The surface this binder covers belongs to a thioesterase domain-containing protein from the Terrabacteria group. It consists of a strand at the target's N-terminus, the helix that follows, and a neighboring hydrophobic patch. The 64-residue minibinder lays its first strand alongside the target's, with its own helix and a loop contacting the surroundings.

Target sequence: MKGRETFVDISSAEIVEQINTTREGSVWEILDIKLLSAEKDRVVATMPIGPNHRQQVGYLHGGISVVLAESLASLGTVLNIDASRQMAFGLEINANHLRPKREGQLTGVATPIHRGRTTHVWEIKISDENDKLVCVSRCTVAVVDRPPDNGNPFEKKLPSFG

Starting binder: MTRVLVTVDLNDDGDYDAGVYLPDGITVLGMMTAPADPSIDSFDENAERVADMAVERVRESARR

Predicted structure:
């Protein structure tokens, strides 16, 4: 099968539009996470607090805040890696839950602490609709090189055209 | 600006499948399929044409 690879530069706005329109079948859809900005040094998204976000007595589940935080750190790392030969995997995340919430909207902001050759570390601050801090998180993401062999551990699939 | 990957592959039907991806080569920003331009005999020229079309679709979508 004949193939060709090239590279182009795409803006934050172009990434935001495509990510938000391709959420189907993912945790971004289930939790209604909406991307606002996708810059290499700042990734921003919102998430409402509704039935899918609450624990059994009606407060925002702290683990749901962690899903938002890890999602932003992972995307931030992907924006910074070499398009041709690198992959990113979450290694560790920690969080401090600072404010209980039952409703409202959250805004998560991820900024890099460290962008090394093999490790990216992100700080994620999640605030409510009144700009009050709800959660602070740190996420470590591993960056690995894909092996330079004839086999690809992640098979490149032809795009689905529906 | 983020440097993203664009792939074009000739599929079994003789059409050109294009994908635009974040740097991980996995997260899809856009996809399309187009037939060969009958006035173009070269794989590389057809692939470049379809790659440009896929990128333009991504850019046009963001302007709406």
């Amino acid at each position: 099968m004949k193939g060709r690879e090239t590279f182009v530069d795409i803006s934050s706005a172009e990434i935001v539009e495509q990510i938000n329109t391709t959420r189907e079948g993912s945790v971004w859809e289930i939790l209604d996470i909406k991307l606002l900005s996708a810059e290499k040094d700042r990734v921003v998204a919102t998430m409402p607090i509704g039935p899918n976000h609450r624990q059994q007595v009606g407060y925002l589940h702290g683990g749901i805040s962690v899903v938002l935080a890890e999602s932003l750190a992972s995307l931030g790392t992907v924006l910074n890696i070499d398009a041709s030969r690198q992959m990113a995997f979450g290694l560790e995340i920690n969080a401090n839950h600072l404010r209980p919430k039952r409703e409202g909207q959250l805004t998560g902001v991820a900024t890099p602490i460290h962008r090394g050759r093999t490790t990216h570390v992100w700080e994620i601050k999640i605030s409510d609709e009144n700009d009050k801090l709800v959660c602070v998180s740190r996420c470590t993401v591993a960056v690995v090189d894909r092996p330079p062999d004839n086999g690809n551990p992640f098979e490149k699939k032809l795009p689905s055209f529906g | 600006m983020t440097r993203v990957l664009v792939t074009v592959d000739l599929n079994d039907d003789g059409d050109y499948d294009a994908g635009v991806y974040l740097p991980d080569g996995i997260t899809v920003l856009g996809m399309m399929t187009a037939p060969a331009d009958p006035s173009i005999d070269s794989f590389d020229e057809n692939a470049e044409r379809v790659a440009d079309m896929a990128v333009e679709r991504v850019r046009e979508s963001a302007r709406r």

All structures and outcomes here come from computer prediction, not laboratory measurement. Each mutant is built on and compared with the template, the best design so far. Residues belong to the binder unless marked as the target's.

## Positions 1 and 23

Met1Arg + Pro23Tyr is a far poorer predicted binder than the starting template. Met1 originally rests against target Asp9, Ile10 and Ser11, while Pro23, in the loop, meets target Val78, Leu79, Ile81 and Ala83. The mutant cannot be placed reliably, so its contacts are unknown. Tyrosine may be too bulky for proline's niche, though either substitution could be responsible.

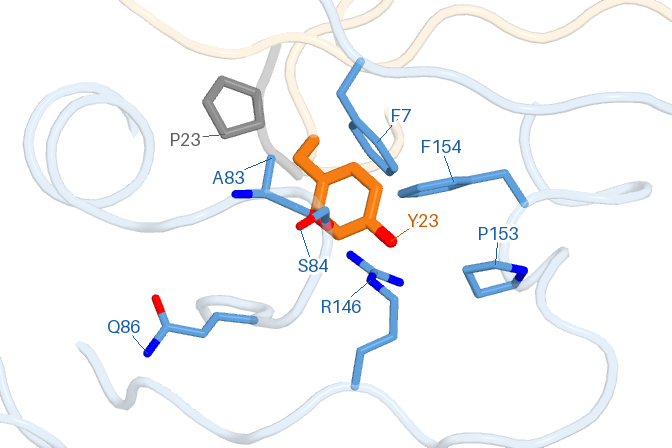
Pro23Tyr, with the old side chain gray, the new one orange, and target residues including Phe7, Ala83 and Ser84 blue. Throughout, dashed lines are the polar contacts of just the one model drawn; only those that persist from model to model count as bonds in the text.

## Positions 43 and 62

With Phe43Trp + Ala62Asp, computed binding drops sharply. In the template's helix, Phe43 covers target Lys2, Gly3 and Arg4, and Ala62 touches target Glu14 and Glu17. No dependable complex emerges, but an aspartate beside those glutamates would plausibly be repelled, and tryptophan may fit poorly.

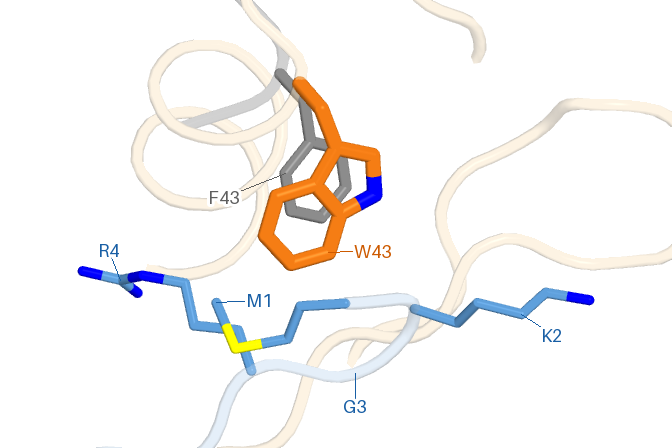
Phe43Trp beside target Lys2, Gly3 and Arg4.

## Positions 6 and 62

Val6Ser + Ala62Arg underperforms badly in silico. Val6 normally pairs its backbone with target Thr6 and leans on target Val8. Serine is less hydrophobic and less inclined to form strands, which may loosen that pairing. Arginine looks complementary to the target glutamates near position 62, but the mutant's placement is too uncertain to show what it does.

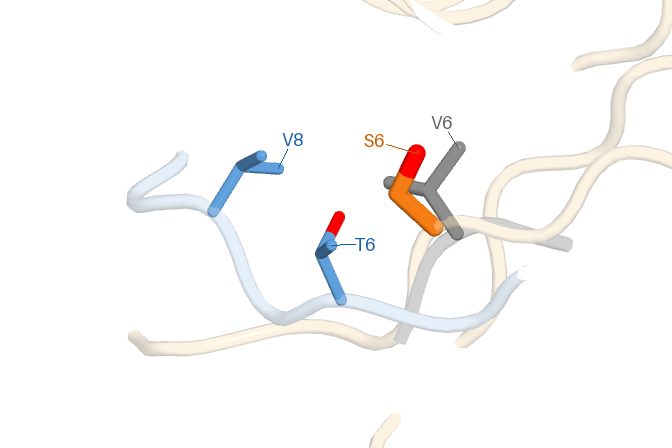
Val6Ser opposite target Thr6 and Val8.

## Positions 17 and 24

Asp17Met + Asp24Trp is far inferior by the score. Asp17 has no regular partner in this template, whereas Asp24 touches target Val78 and hydrogen-bonds through its backbone to target Arg146. Aspartate suits tight turns, so tryptophan could distort the loop, although there is no trustworthy mutant complex to confirm it.

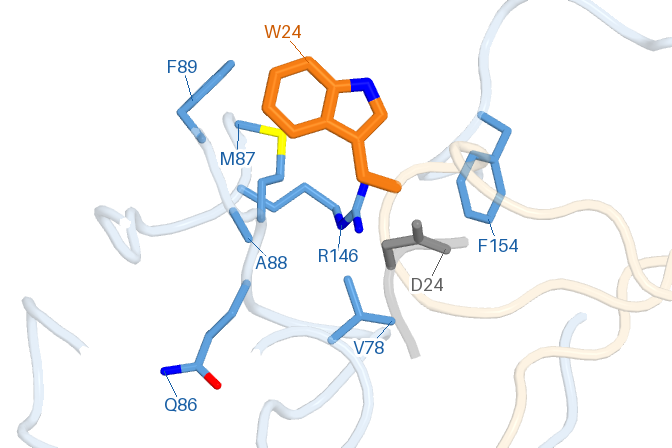
Asp24Trp near target Val78, Phe89 and Arg146.

## Positions 7 and 48

Thr7Asp + Glu48Ile leaves computed binding about level. Both original residues only graze the target. Ile48 now rests on target Arg4, which also gains a salt bridge from Asp44, but Asp7 brings negative charge close to target Glu5. These effects may cancel, and the template is unchanged.

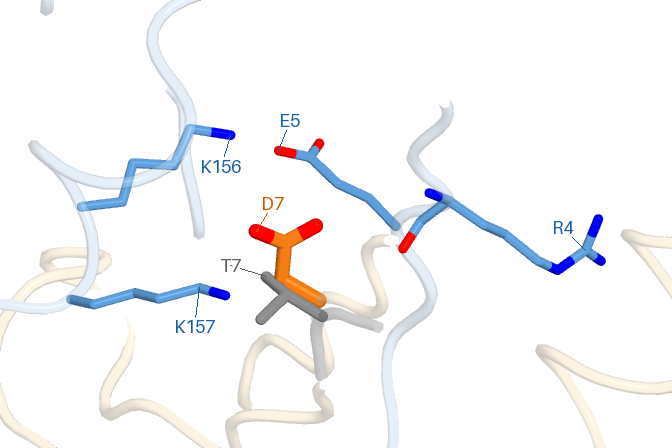
Thr7Asp among target Arg4, Glu5 and Lys156.

## Positions 24 and 32

Asp24Met + Met32Phe makes a much poorer predicted binder, with no convincing docked arrangement. Replacing Asp24 may disturb the loop's contacts with target Val78 and Arg146. Met32, on the third strand, has no lasting target contact, so any effect there might act through the binder's fold.

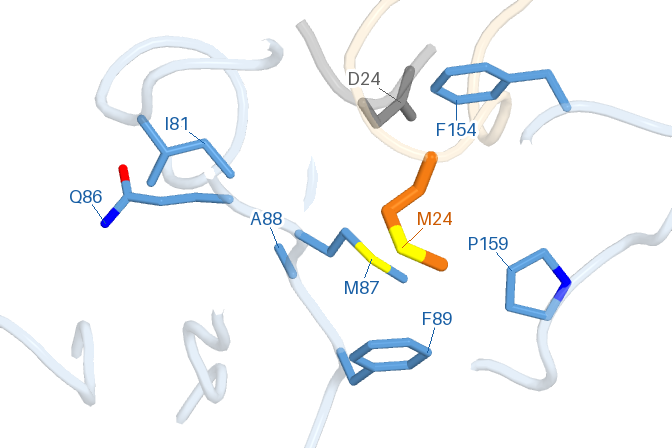
Asp24Met near target Ile81, Gln86 and Phe89.

## Positions 4 and 62

For Val4Tyr + Ala62Gly, computed binding goes down steeply. Val4 pairs its backbone with target Val8 and tucks its side chain against target Val8 and Ile10. The new contacts are unresolved, but tyrosine could crowd this spot, while glycine could fray the helix end facing target Glu14 and Glu17.

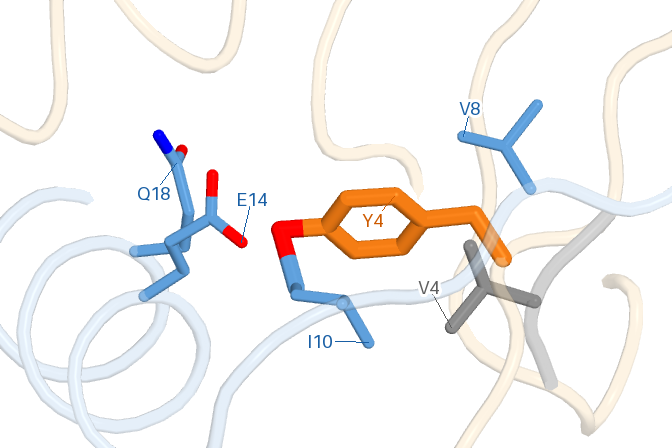
Val4Tyr with target Val8, Ile10, Glu14 and Gln18.

## Positions 9 and 61

Asp9Tyr + Ser61Ala outperforms the template in silico. Where Asp9 merely brushes target Lys2 and Gly3, Tyr9 reaches from the first strand to target Gly3, Gly151, Asn152 and Pro153. Asp17 also settles against target Phe154. Ala61 gives up serine's hydrogen bond to target Gln18, so the ring's broad packing is the likelier benefit, though neither substitution is tested alone. Both enter the template.

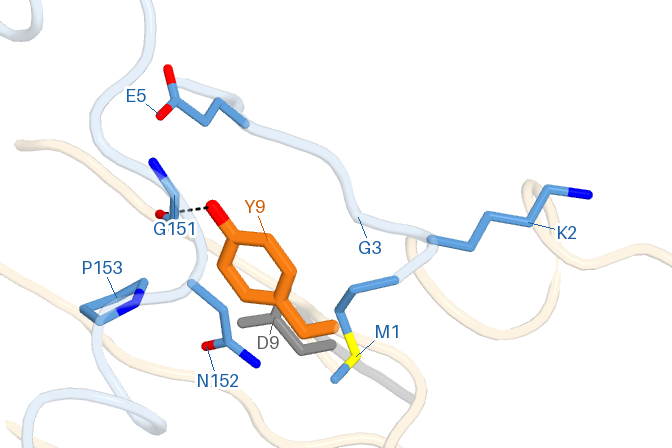
Asp9Tyr with target Gly3, Gly151, Asn152 and Pro153.

## Positions 17 and 43

Asp17Ala + Phe43Ser is greatly inferior to the new template by the score. Ala17 loses contact with target Phe154, and Ser43 only skims target Arg4, where phenylalanine covers target Lys2 through Arg4. Although Asp44 now leans on that arginine, Tyr9 leaves target Gly3 and Pro153, and Leu10 loses its backbone bond to target Lys2. The larger side chains may brace this end of the paired strands.

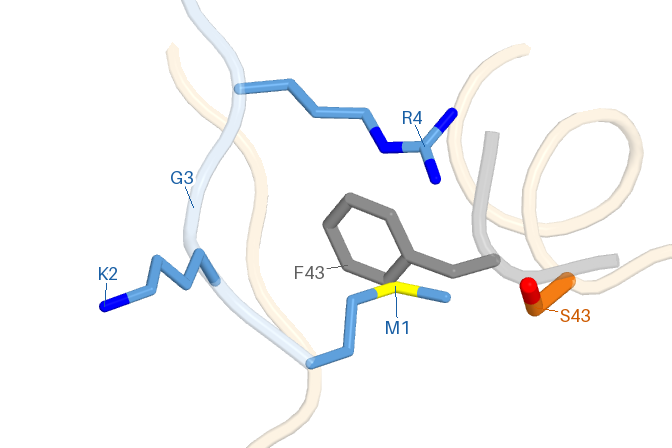
Phe43Ser beside target Lys2, Gly3 and Arg4.

## Positions 21 and 62

Tyr21Val + Ala62Lys sends computed binding far down, and the binder's position becomes uncertain. Tyr21 has only glancing contact with target Pro153, Phe154 and Leu158, and lysine would seem to suit target Glu14 and Glu17. The contacts do not explain this result.

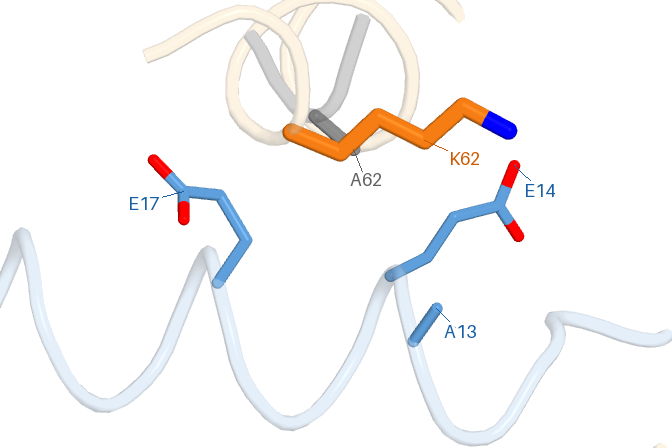
Ala62Lys near target Ala13, Glu14 and Glu17.

## Positions 30 and 58

Gly30Leu + Val58Ile is a better predicted binder. Val58 scarcely reaches Glu14 and Gln18 on the target helix, but isoleucine, one carbon larger, sits against both. Leu30 adds a light touch on target Gln18, Leu29 gains target Ile19, and Ala62 loses target Glu17. Snugger packing along this helix probably explains the pair's advantage, and both substitutions are carried forward.

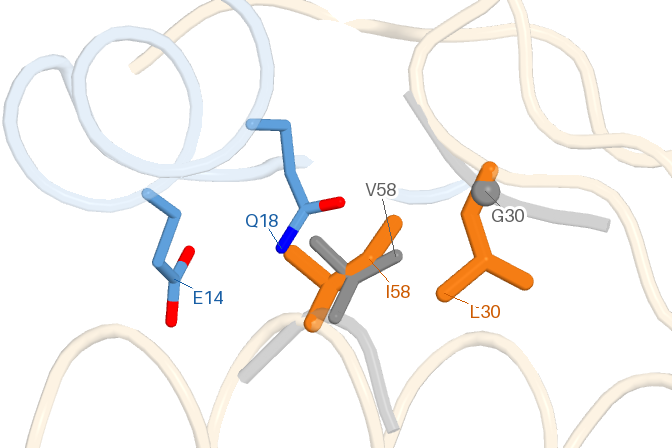
Val58Ile and Gly30Leu with target Glu14 and Gln18.

## Positions 3 and 4

Arg3Phe + Val4Ile underperforms the updated template by a wide margin in silico. Phe3 keeps arginine's contact with target Phe7 and adds target Val8 and Asp9, while Ile4 retains valine's backbone bond and packing partners. Nothing in these contacts accounts for the loss.

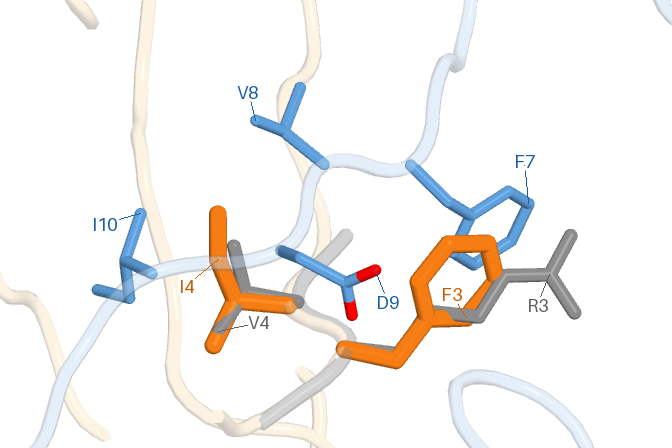
Val4Ile and Arg3Phe along target Phe7, Val8, Asp9 and Ile10.

## Positions 18 and 23

Ala18Val + Pro23Leu is far inferior by the score. Pro23 nestles against target Val78, Ile81 and Ala83, with a backbone bond to target Ser84. Leu23 keeps only Ala83 of these and adds target Phe7, suggesting that the loop slips off its patch. Val18, unlike alanine, grazes target Phe161. Gains elsewhere, including a salt bridge from Arg3 to target Asp9, do not compensate.

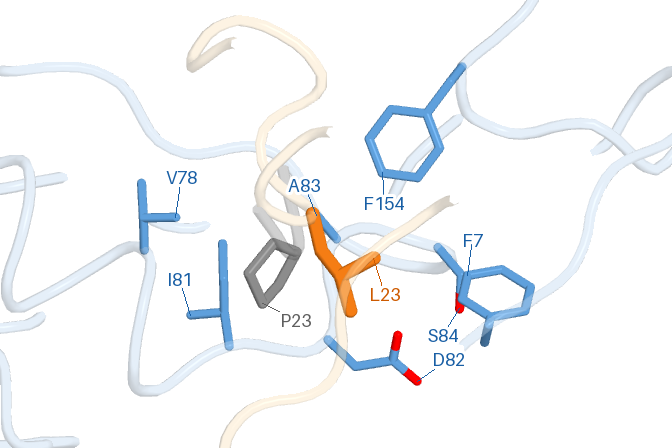
Pro23Leu among target Phe7, Val78, Ile81 and Ala83.

## Positions 5 and 18

With Leu5Arg + Ala18Val, computed binding falls a long way. Leu5 lies against target Glu5, Phe7 and Ser84. Arginine forms a salt bridge with that glutamate but approaches target Arg146, and Pro23 loses its backbone bond to target Ser84. Repulsion and a disturbed loop may outweigh the bridge. Val18 makes no persistent target contact, but could contribute indirectly.

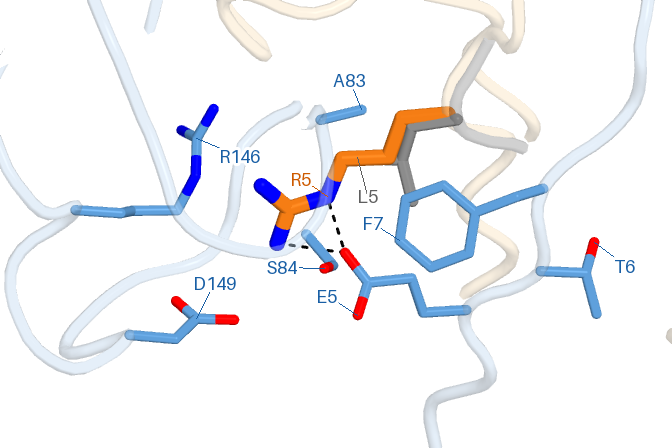
Leu5Arg with target Glu5, Phe7, Ser84 and Arg146.

## Positions 22 and 29

Leu22Thr + Leu29Met yields a much poorer predicted binder that cannot be docked with confidence. In the template, Leu22 spans target Ile15 and Val78, and Leu29 meets target Gln18 and Ile19. Small, polar threonine may leave that greasy surface underfilled, and flexible methionine may fit less firmly.

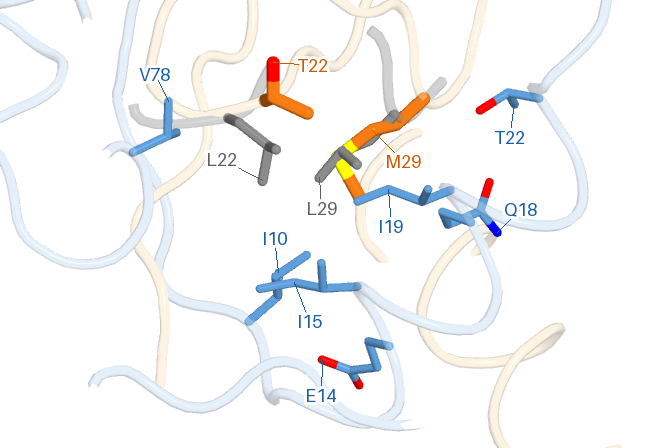
Leu29Met and Leu22Thr near target Ile15, Gln18, Ile19 and Val78.

## Positions 4 and 8

Val4Tyr + Val8Gln heavily underperforms in silico, leaving no reliable view of its contacts. The template's Val4 and Val8 pair by backbone with target Val8 and Arg4, respectively. A second loss involving Tyr4 supports the idea of crowding, though removing a strand-favoring valine at position 8 could also matter.

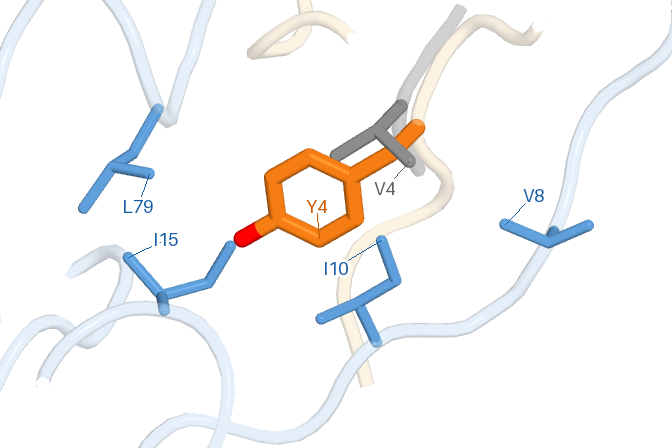
Val4Tyr with target Val8, Ile10, Ile15 and Leu79.

## What the predictions favor

The best design overall carries Asp9Tyr + Gly30Leu + Val58Ile + Ser61Ala. It is a far better predicted binder than the start, with a confidently modelled interface.

Final binder: MTRVLVTVYLNDDGDYDAGVYLPDGITVLLMMTAPADPSIDSFDENAERVADMAVERIREAARR

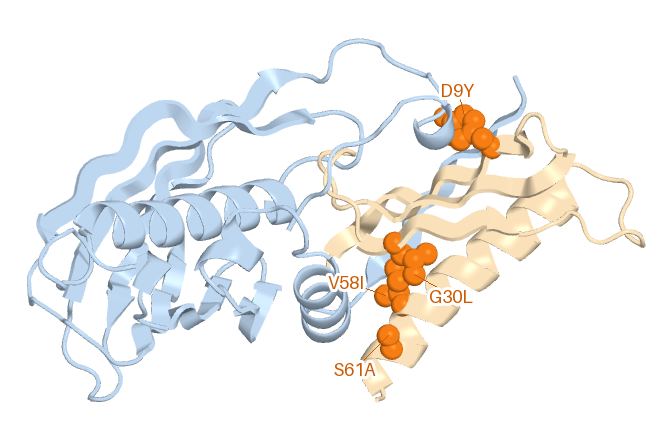
The final complex, with the target pale blue, the binder pale orange, and side chains that differ from the start as orange spheres.

The predictions favor a first strand whose backbone, at positions 2, 4, 6, 8 and 10, pairs with the target from Ile10 back to Lys2. Because substitutions come in pairs, individual side-chain preferences remain inferences. Compact valines appear to suit positions 4, 6 and 8, with uncharged leucine at 5 and aromatic rings at 9 and 43 around target Gly3. The target helix and neighboring patch seem best served by hydrophobic Leu22, Pro23, Leu29 and Ile58, with Asp24 in the loop and Arg59 forming a salt bridge to target Glu14.

The same predictions argue against bulk at positions 4, 23 and 24, polar replacements for the strand valines or Leu22, and positive charge near target Arg146. Phe43 and Ala62 are safest left alone, since every mutant altering either is a far poorer predicted binder.